Designing a minibinder for a Desulfovibrionaceae cupin

A tryptophan, with its broad ring and a nitrogen able to donate a hydrogen bond, is the most distinctive residue at this site on a cupin domain-containing protein from Desulfovibrionaceae. It sits among largely hydrophobic strands bordered by loops and a helix. The binder has 63 residues and meets the site with two helices. All structures and outcomes here are computed, so every effect on binding is a prediction rather than a measurement.

Target sequence: MKADLPAMISKLPEISMPMEEVKGYLIQGQTNQAIFFIAKAGTLLPDHTHAAQWGIIIDGEFEITINGKKTLYRKGDSYFIPENTVHSGYYVTDVISFDVFDDKNKFHIKP

Starting binder: DEEEEEEEEEEEEEFIIRIIYKEIKKLQKLLKKAKKKKGGSKNVKFIKKEIRFLREFLKDFLP

This is the structural model for those sequences.
């Protein structure tokens, strides 16, 4: 599915990601980082932890597993993952999301 | 609640502010419902934490 991304996203610096299936575009804050993620269906994010995260699904369906509980999030749904909470993710469809991390140094702009 | 800032539109700032503002409004409604439910104190704490997180994020965009 090809959707025209808002021009706003294409102007943002792209971050380095460990996988090709997920791209991110960064808005750098003083105490946090906000990312527009664009992910391909079928991509698995393995269990991990980090600083607190809030996210909202802009398009698609994203499954998050937190403490063994699976929740499916769709367009307009938000999720909040407290600091140091083990979670994993699975992109059921192609997904566009907007996520905020309470960490100003988690992601790095591509060289 | 804060005023809408249509006069100072950066396309990026307006888009993000609208998303976060709508989310805070949704959470404030959920908070009201959670306060009315028996045994809802953990849910109230979680919703309050989420609202605080989003308000702190907005401070980075509003000088």
């Amino acid at each position: 599915m090809k959707a025209d991304l808002p021009a706003m996203i294409s102007k943002l610096p792209e971050i380095s990601m460990p996988m090709e299936e997920v791209k991110g575009y960064l808005i750098q804050g003083q105490t946090n980082q906000a990312i527009f993620f664009i992910a391909k269906a079928g991509t698995l994010l393995p269990d991990h932890t980090h600083a607190a995260q809030w996210g909202i699904i802009i398009d698609g369906e994203f499954e998050i597993t937190i403490n063994g509980k699976k929740t499916l999030y769709r367009k307009g749904d938000s999720y909040f993952i407290p600091e140091n909470t083990v979670h994993s993710g699975y992109y059921v469809t192609d997904v566009i999301s907007f996520d905020v991390f309470d960490d100003k140094n988690k992601f790095h702009i591509k060289p | 609640d804060e005023e809408e800032e249509e006069e100072e539109e950066e396309e990026e700032e307006e888009f993000i502010i609208r998303i976060i503002y709508k989310e805070i409004k949704k959470l404030q409604k959920l908070l009201k419902k959670a306060k009315k439910k028996k045994g809802g104190s953990k849910n109230v704490k979680f919703i309050k934490k989420e609202i605080r997180f989003l308000r702190e994020f907005l401070k980075d965009f509003l000088p």

Each variant makes one swap in the binder and is compared with the running best, which at first is the starting design.

Problem: What does F15Y, in the first helix, do to the starting design?

Solution: Predicted affinity falls. Binder Phe15 rests against target Met8, whereas the tyrosine variant cannot be placed reliably on the target. The added hydroxyl may be unwelcome in these nonpolar surroundings.

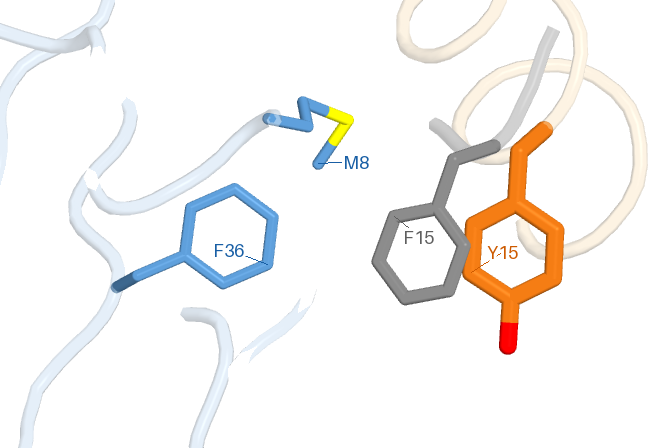
F15Y is overlaid on the earlier pose near target Met8 and Phe36, with the old side chain gray, the new one orange and target residues blue. Throughout, dashed lines are the polar contacts of just the one model drawn; the text counts only contacts that most of the models share.

Problem: How does E5Y, near the start of the first helix, fare?

Solution: It ranks better and becomes the running best. Neither side chain keeps a steady hold on the target, so direct contacts do not explain the gain. Farther along, binder Phe15 picks up target Leu5.

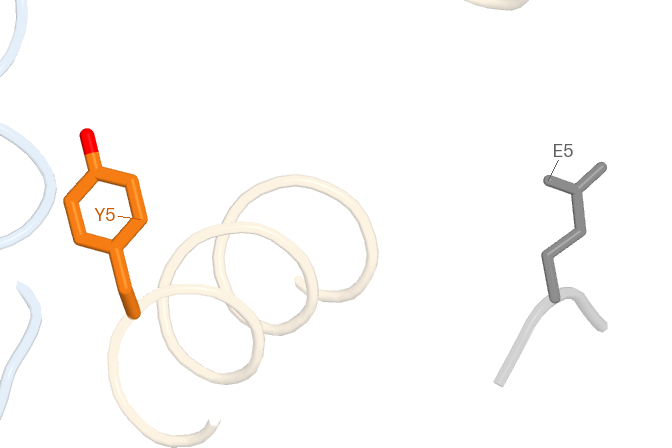
E5Y is shown with the old binder laid onto the new pose and no target residue near enough to draw.

Problem: What follows from E12L in the first helix?

Solution: Predicted affinity rises sharply, and the swap is kept alongside E5Y. Binder Glu12 lies against target Met8, while the leucine reaches the target's Leu12 and Phe36. Covering that hydrophobic patch is probably easier without a charge to bury. Binder Tyr5 and Glu8 also gain target Lys11 and Met8, respectively, although binder Phe15 leaves target Met8 and Phe36.

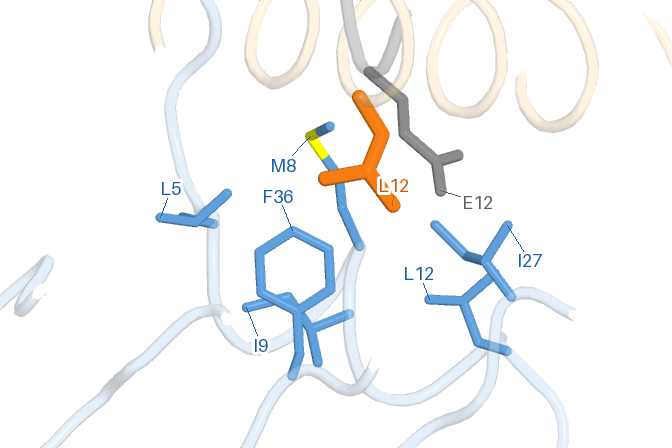
E12L is shown among target Leu5, Met8, Ile9, Leu12, Ile27 and Phe36.

Problem: What is the effect of E50M in the second helix?

Solution: The variant is a far poorer predicted binder. Binder Glu50 hydrogen-bonds to target Trp54 and lies against both that ring and target Phe80. With methionine, no dependable binding arrangement emerges. It offers similar length but no carboxylate, suggesting that the polar interaction helps position the helix.

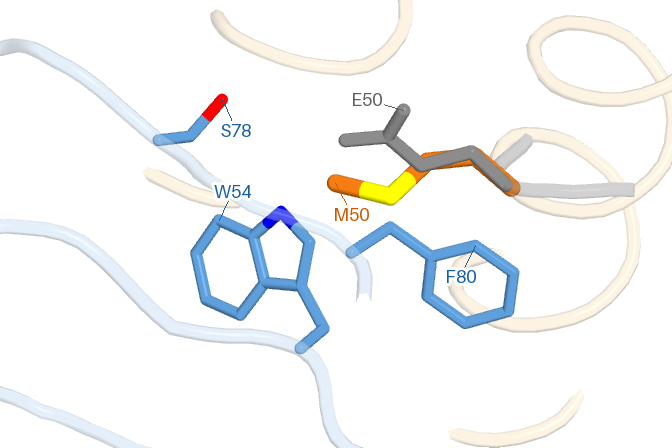
E50M is overlaid on the earlier pose beside target Trp54, Ser78 and Phe80.

Problem: How does F61K, at the end of the second helix, compare?

Solution: It ranks worse. Binder Phe61 leans on target Ile27, while lysine only grazes target Ile27, Gln28, Gly29 and Asn32. Weaker hydrophobic packing is the likely cost. Elsewhere, binder Phe57 gains target Asn32, but binder Phe15 loses target Ile58.

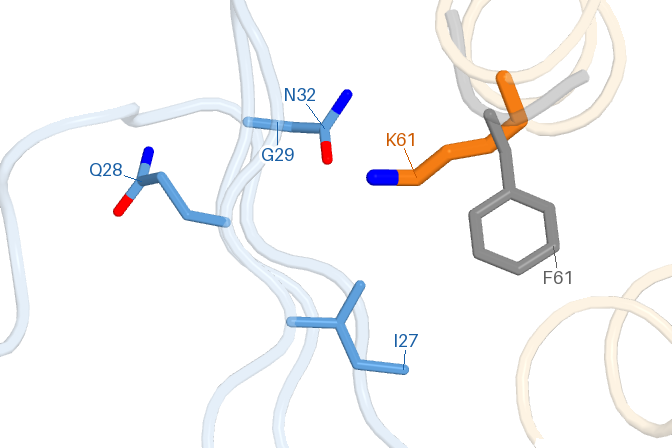
F61K appears with target Ile27, Gln28, Gly29 and Asn32.

Problem: What happens with F15M in the first helix?

Solution: The predicted effect is strongly negative. In the running best, binder Phe15 touches target Leu5 and Ile58. Methionine meets target Lys75 instead, and the binder sits differently. Hydrophobic character alone seems insufficient here, and the ring's flat, rigid shape may matter.

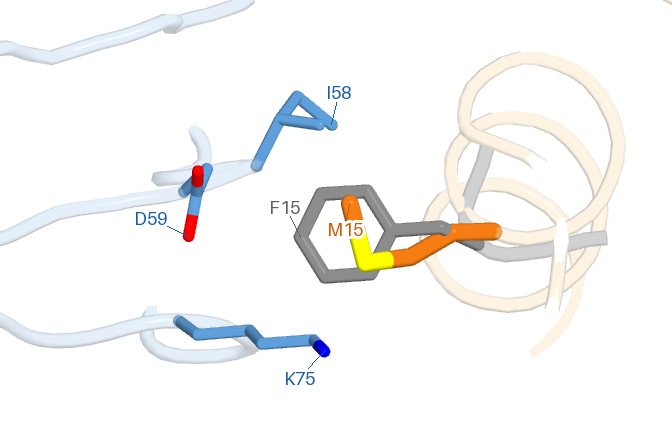
F15M is shown near target Ile58, Asp59 and Lys75, with the old binder laid onto the new pose.

Problem: What comes of adding a hydroxyl in the second helix with F53Y?

Solution: Predicted affinity falls steeply. Binder Phe53 nestles among target Ala52, Gln53, Trp54, Phe80, Val100 and Asp102. Tyrosine keeps much of that packing and hydrogen-bonds to the backbone of target Ala52, Val100 and Asp102, while binder Glu8 loses target Met8. The local contacts do not readily explain the drop. Perhaps the new bonds fail to repay the cost of stripping water from the hydroxyl and fitting it in.

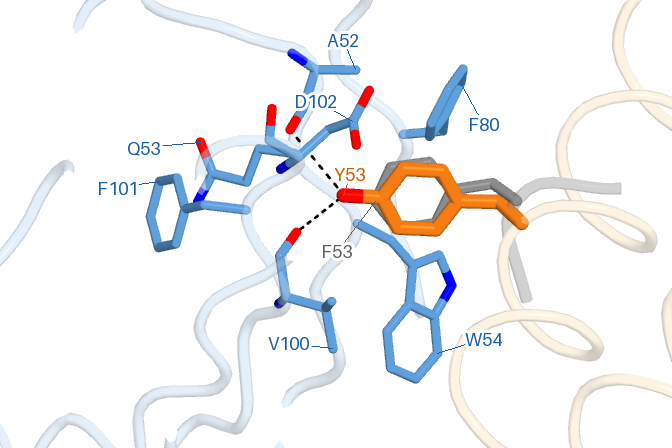
F53Y is shown among target Ala52, Trp54, Phe80, Val100 and Asp102.

Problem: How does F15Y behave now that the binder carries Tyr5 and Leu12?

Solution: It ranks far worse. Binder Phe15 now lies against target Leu5 and Ile58, and tyrosine again leaves the binder without a credible placement. The same direction in both backgrounds suggests that this position tolerates a hydroxyl poorly.

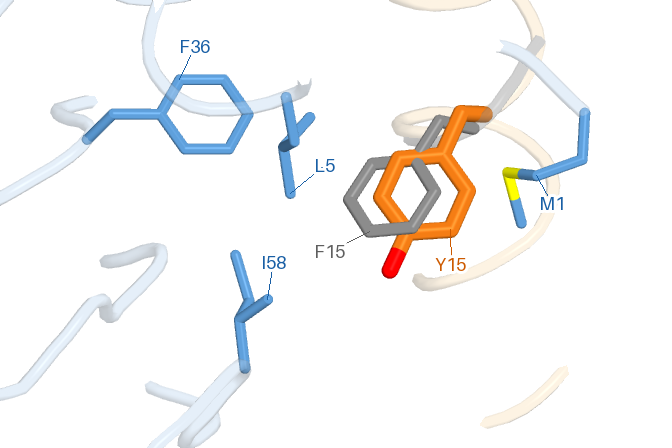
F15Y is overlaid on the earlier pose near target Met1, Leu5, Phe36 and Ile58.

Problem: What does F57D do in the second helix?

Solution: It is predicted to be highly deleterious. Binder Phe57 covers target Ala34, Phe98 and Val100. Aspartate retains only Val100 of these and hydrogen-bonds to target Asn32, probably a poor return for putting a small charged group on a nonpolar surface. The first helix also gives up packing at binder Phe15 and Ile20.

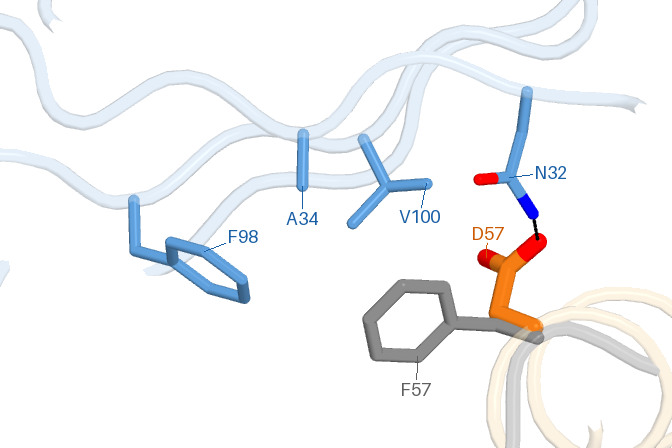
F57D appears with target Asn32, Ala34, Phe98 and Val100.

Problem: Where does E11G, in the first helix, rank?

Solution: It ranks far worse than the running best. Binder Glu11 merely brushes target Met1, Lys2 and Met8, yet the glycine variant has no reliable placement. Such light contacts hardly explain the loss. Glycine's flexibility may destabilize this stretch of helix.

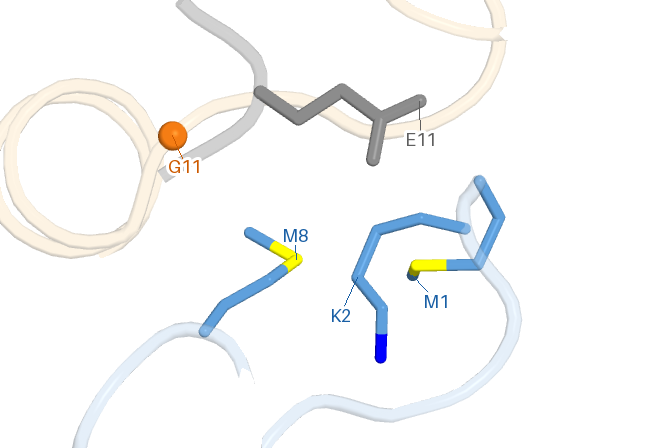
E11G is overlaid on the earlier pose near target Met1, Lys2 and Met8.

Problem: What results from F53T in the second helix?

Solution: The swap is predicted to be neutral, and Phe53 stays. Threonine gives up the ring's contacts with target Ala52, Gln53, Trp54 and Phe80, but still touches target Val100 and Asp102 and hydrogen-bonds to the latter. Binder Glu23 also gains a hydrogen bond to target Trp54. These bonds may offset the lost packing. Taken with F53Y, this suggests that the position accepts a smaller side chain more readily than a longer one.

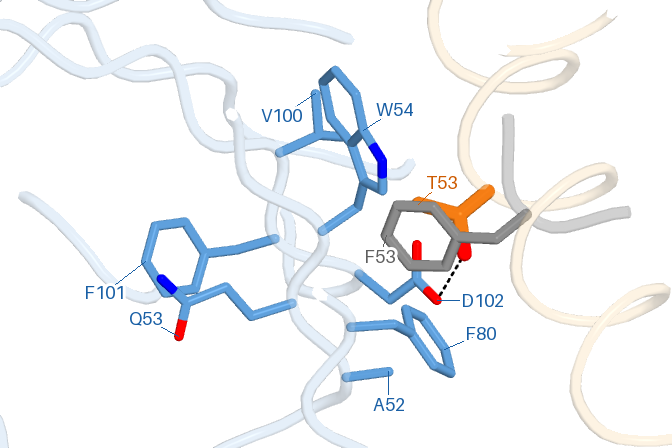
F53T is shown among target Ala52, Trp54, Phe80, Val100 and Asp102.

Problem: How does the design respond to L12Y in the first helix?

Solution: It becomes a much poorer predicted binder. The leucine's contacts with target Leu12 and Phe36 give way to tyrosine contacts with target Pro6 and Ile96. The binder shifts, losing packing near its start and the hydrogen bond from its Asp60 to the backbone of target Gln30. Tyrosine may be too bulky or too polar for the space that leucine fills.

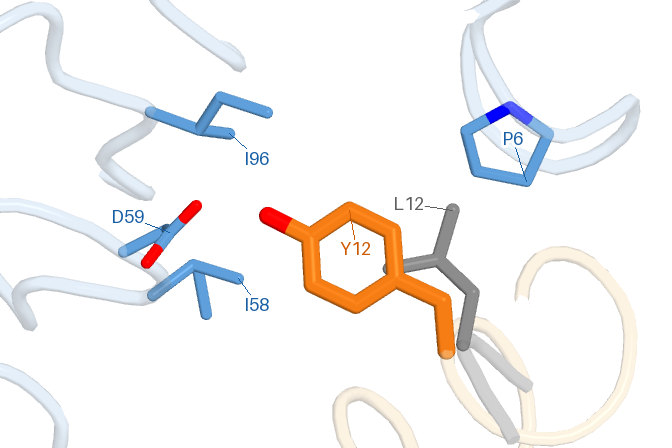
L12Y is shown near target Pro6, Ile58, Asp59 and Ile96, with the old binder laid onto the new pose.

Problem: What is the outcome of E23L in the first helix?

Solution: Predicted affinity falls a long way. Binder Glu23 lies against target Trp54 and hydrogen-bonds to target Ser78. Leucine touches target Trp54 and Ile56 but cannot make that bond, and the binder adopts another pose. As with E50M, a polar group near the tryptophan may help set the orientation.

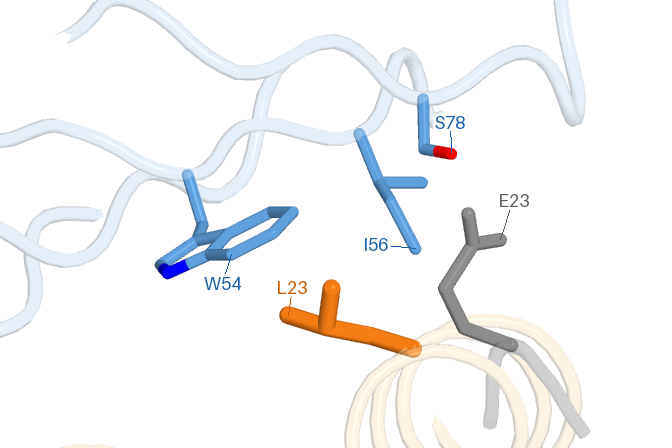
E23L appears beside target Trp54, Ile56 and Ser78.

Problem: How does L54M, in the second helix, turn out?

Solution: It ranks about the same and is not carried forward. Both leucine and methionine rest against target Trp54, so either nonpolar side chain seems adequate. A new hydrogen bond from binder Glu23 to that tryptophan and a contact between binder Phe57 and target Asn32 bring no clear benefit.

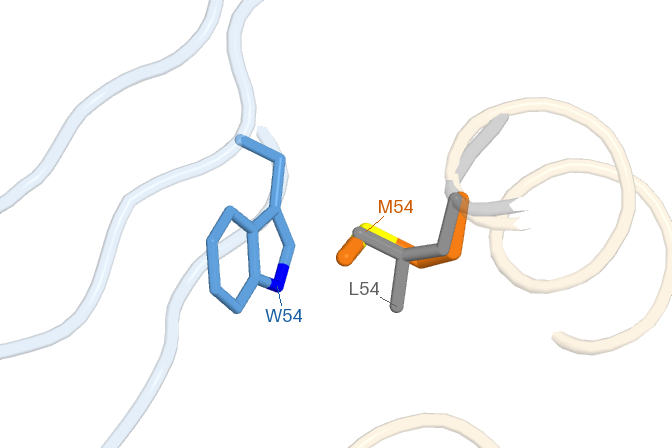
L54M is shown beside target Trp54.

Problem: What happens with F46D in the second helix?

Solution: Predicted affinity is essentially unchanged, and the running best stands. Binder Phe46 touches target Phe80 and Pro82, whereas aspartate finds no lasting partner. The ring's packing apparently contributes little, in contrast to the same swap at binder position 57.

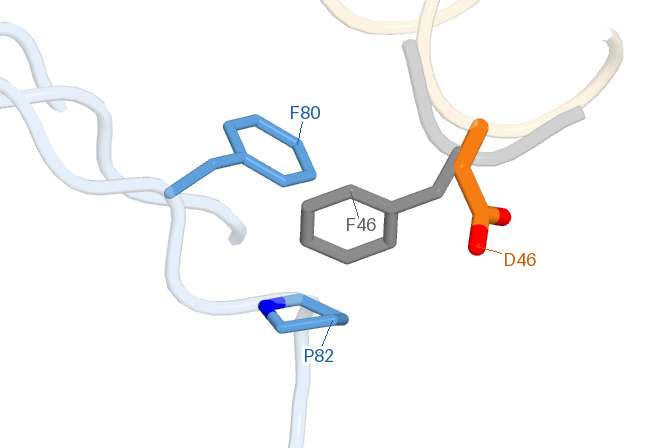
F46D appears with target Phe80 and Pro82.

Problem: What does I19G do in the first helix?

Solution: The predicted effect is positive, and this variant becomes the running best. Binder Ile19 presses against target Ile56, while glycine only skims target Trp54 and Ile56. The binder shifts, bringing its Leu12 to target Ile58. Binder Glu9 now touches target Met8 and forms a salt bridge with target Lys11, taking over from binder Glu8, and binder Tyr5 leaves that lysine. Removing bulk may let the helix settle more favorably, outweighing glycine's usual cost to helix stability.

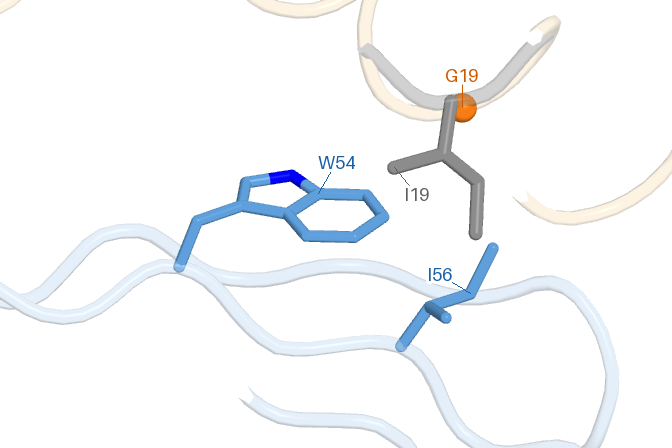
I19G is shown near target Trp54 and Ile56, with the old binder laid onto the new pose.

Problem: How does E3V, at the start of the first helix, fare?

Solution: It is predicted to be neutral and is not kept. Neither glutamate nor valine engages the target consistently, which fits the lack of change.

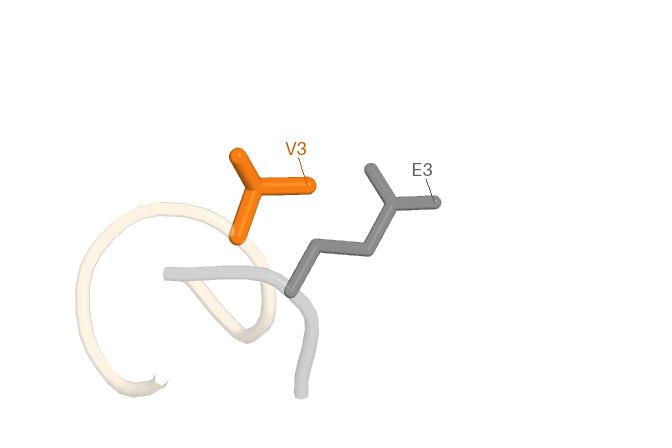
E3V is shown with no target residue near enough to draw.

The best design overall carries E5Y, E12L and I19G. It ranks far better than the start, and its interface is modeled with confidence.

Final binder: DEEEYEEEEEELEEFIIRGIYKEIKKLQKLLKKAKKKKGGSKNVKFIKKEIRFLREFLKDFLP

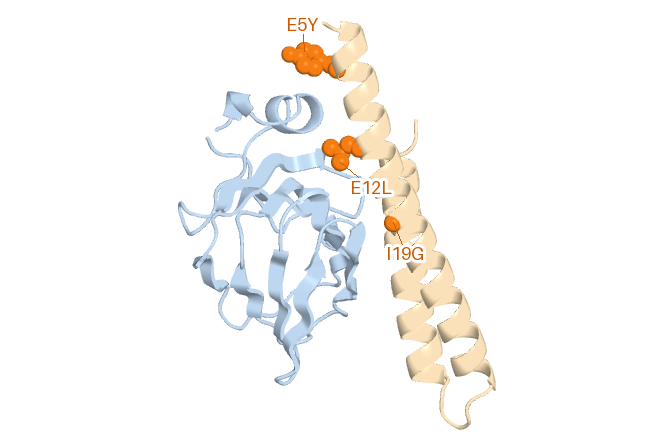
The whole final complex shows the target in pale blue and the binder in pale orange, with side chains that differ from the start as orange spheres.

The predictions favor a binder that covers the target's hydrophobic strands with side chains of well-matched shape. On the first helix, that means leucine at 12 against target Met8, Phe36 and Ile58, and phenylalanine at 15 against target Ile56, Ile57, Ile58 and Gly76, with glycine preferred to isoleucine at 19. On the second, it means Phe57 over target Ala34, Phe98 and Val100, and Phe61 against target Met8 and Ile27. Binder Ile16, Ile20 and Asp60 also line the interface, though no swap tests them.

Around target Trp54 and Phe80, the predictions favor glutamate at binder positions 23 and 50 over the nonpolar replacements tried, although their earlier hydrogen bonds do not appear in the final model. Binder position 53 accepts phenylalanine or threonine, 54 leucine or methionine, and 46 phenylalanine or aspartate. At the other end of the site, binder Tyr5 is favored for unclear reasons and ends up against target Ala7.

The changes to avoid in the binder, on these predictions, are tyrosine at 12, 15 or 53, methionine at 15 or 50, leucine at 23, glycine at 11, and charged replacements such as aspartate at 57 or lysine at 61.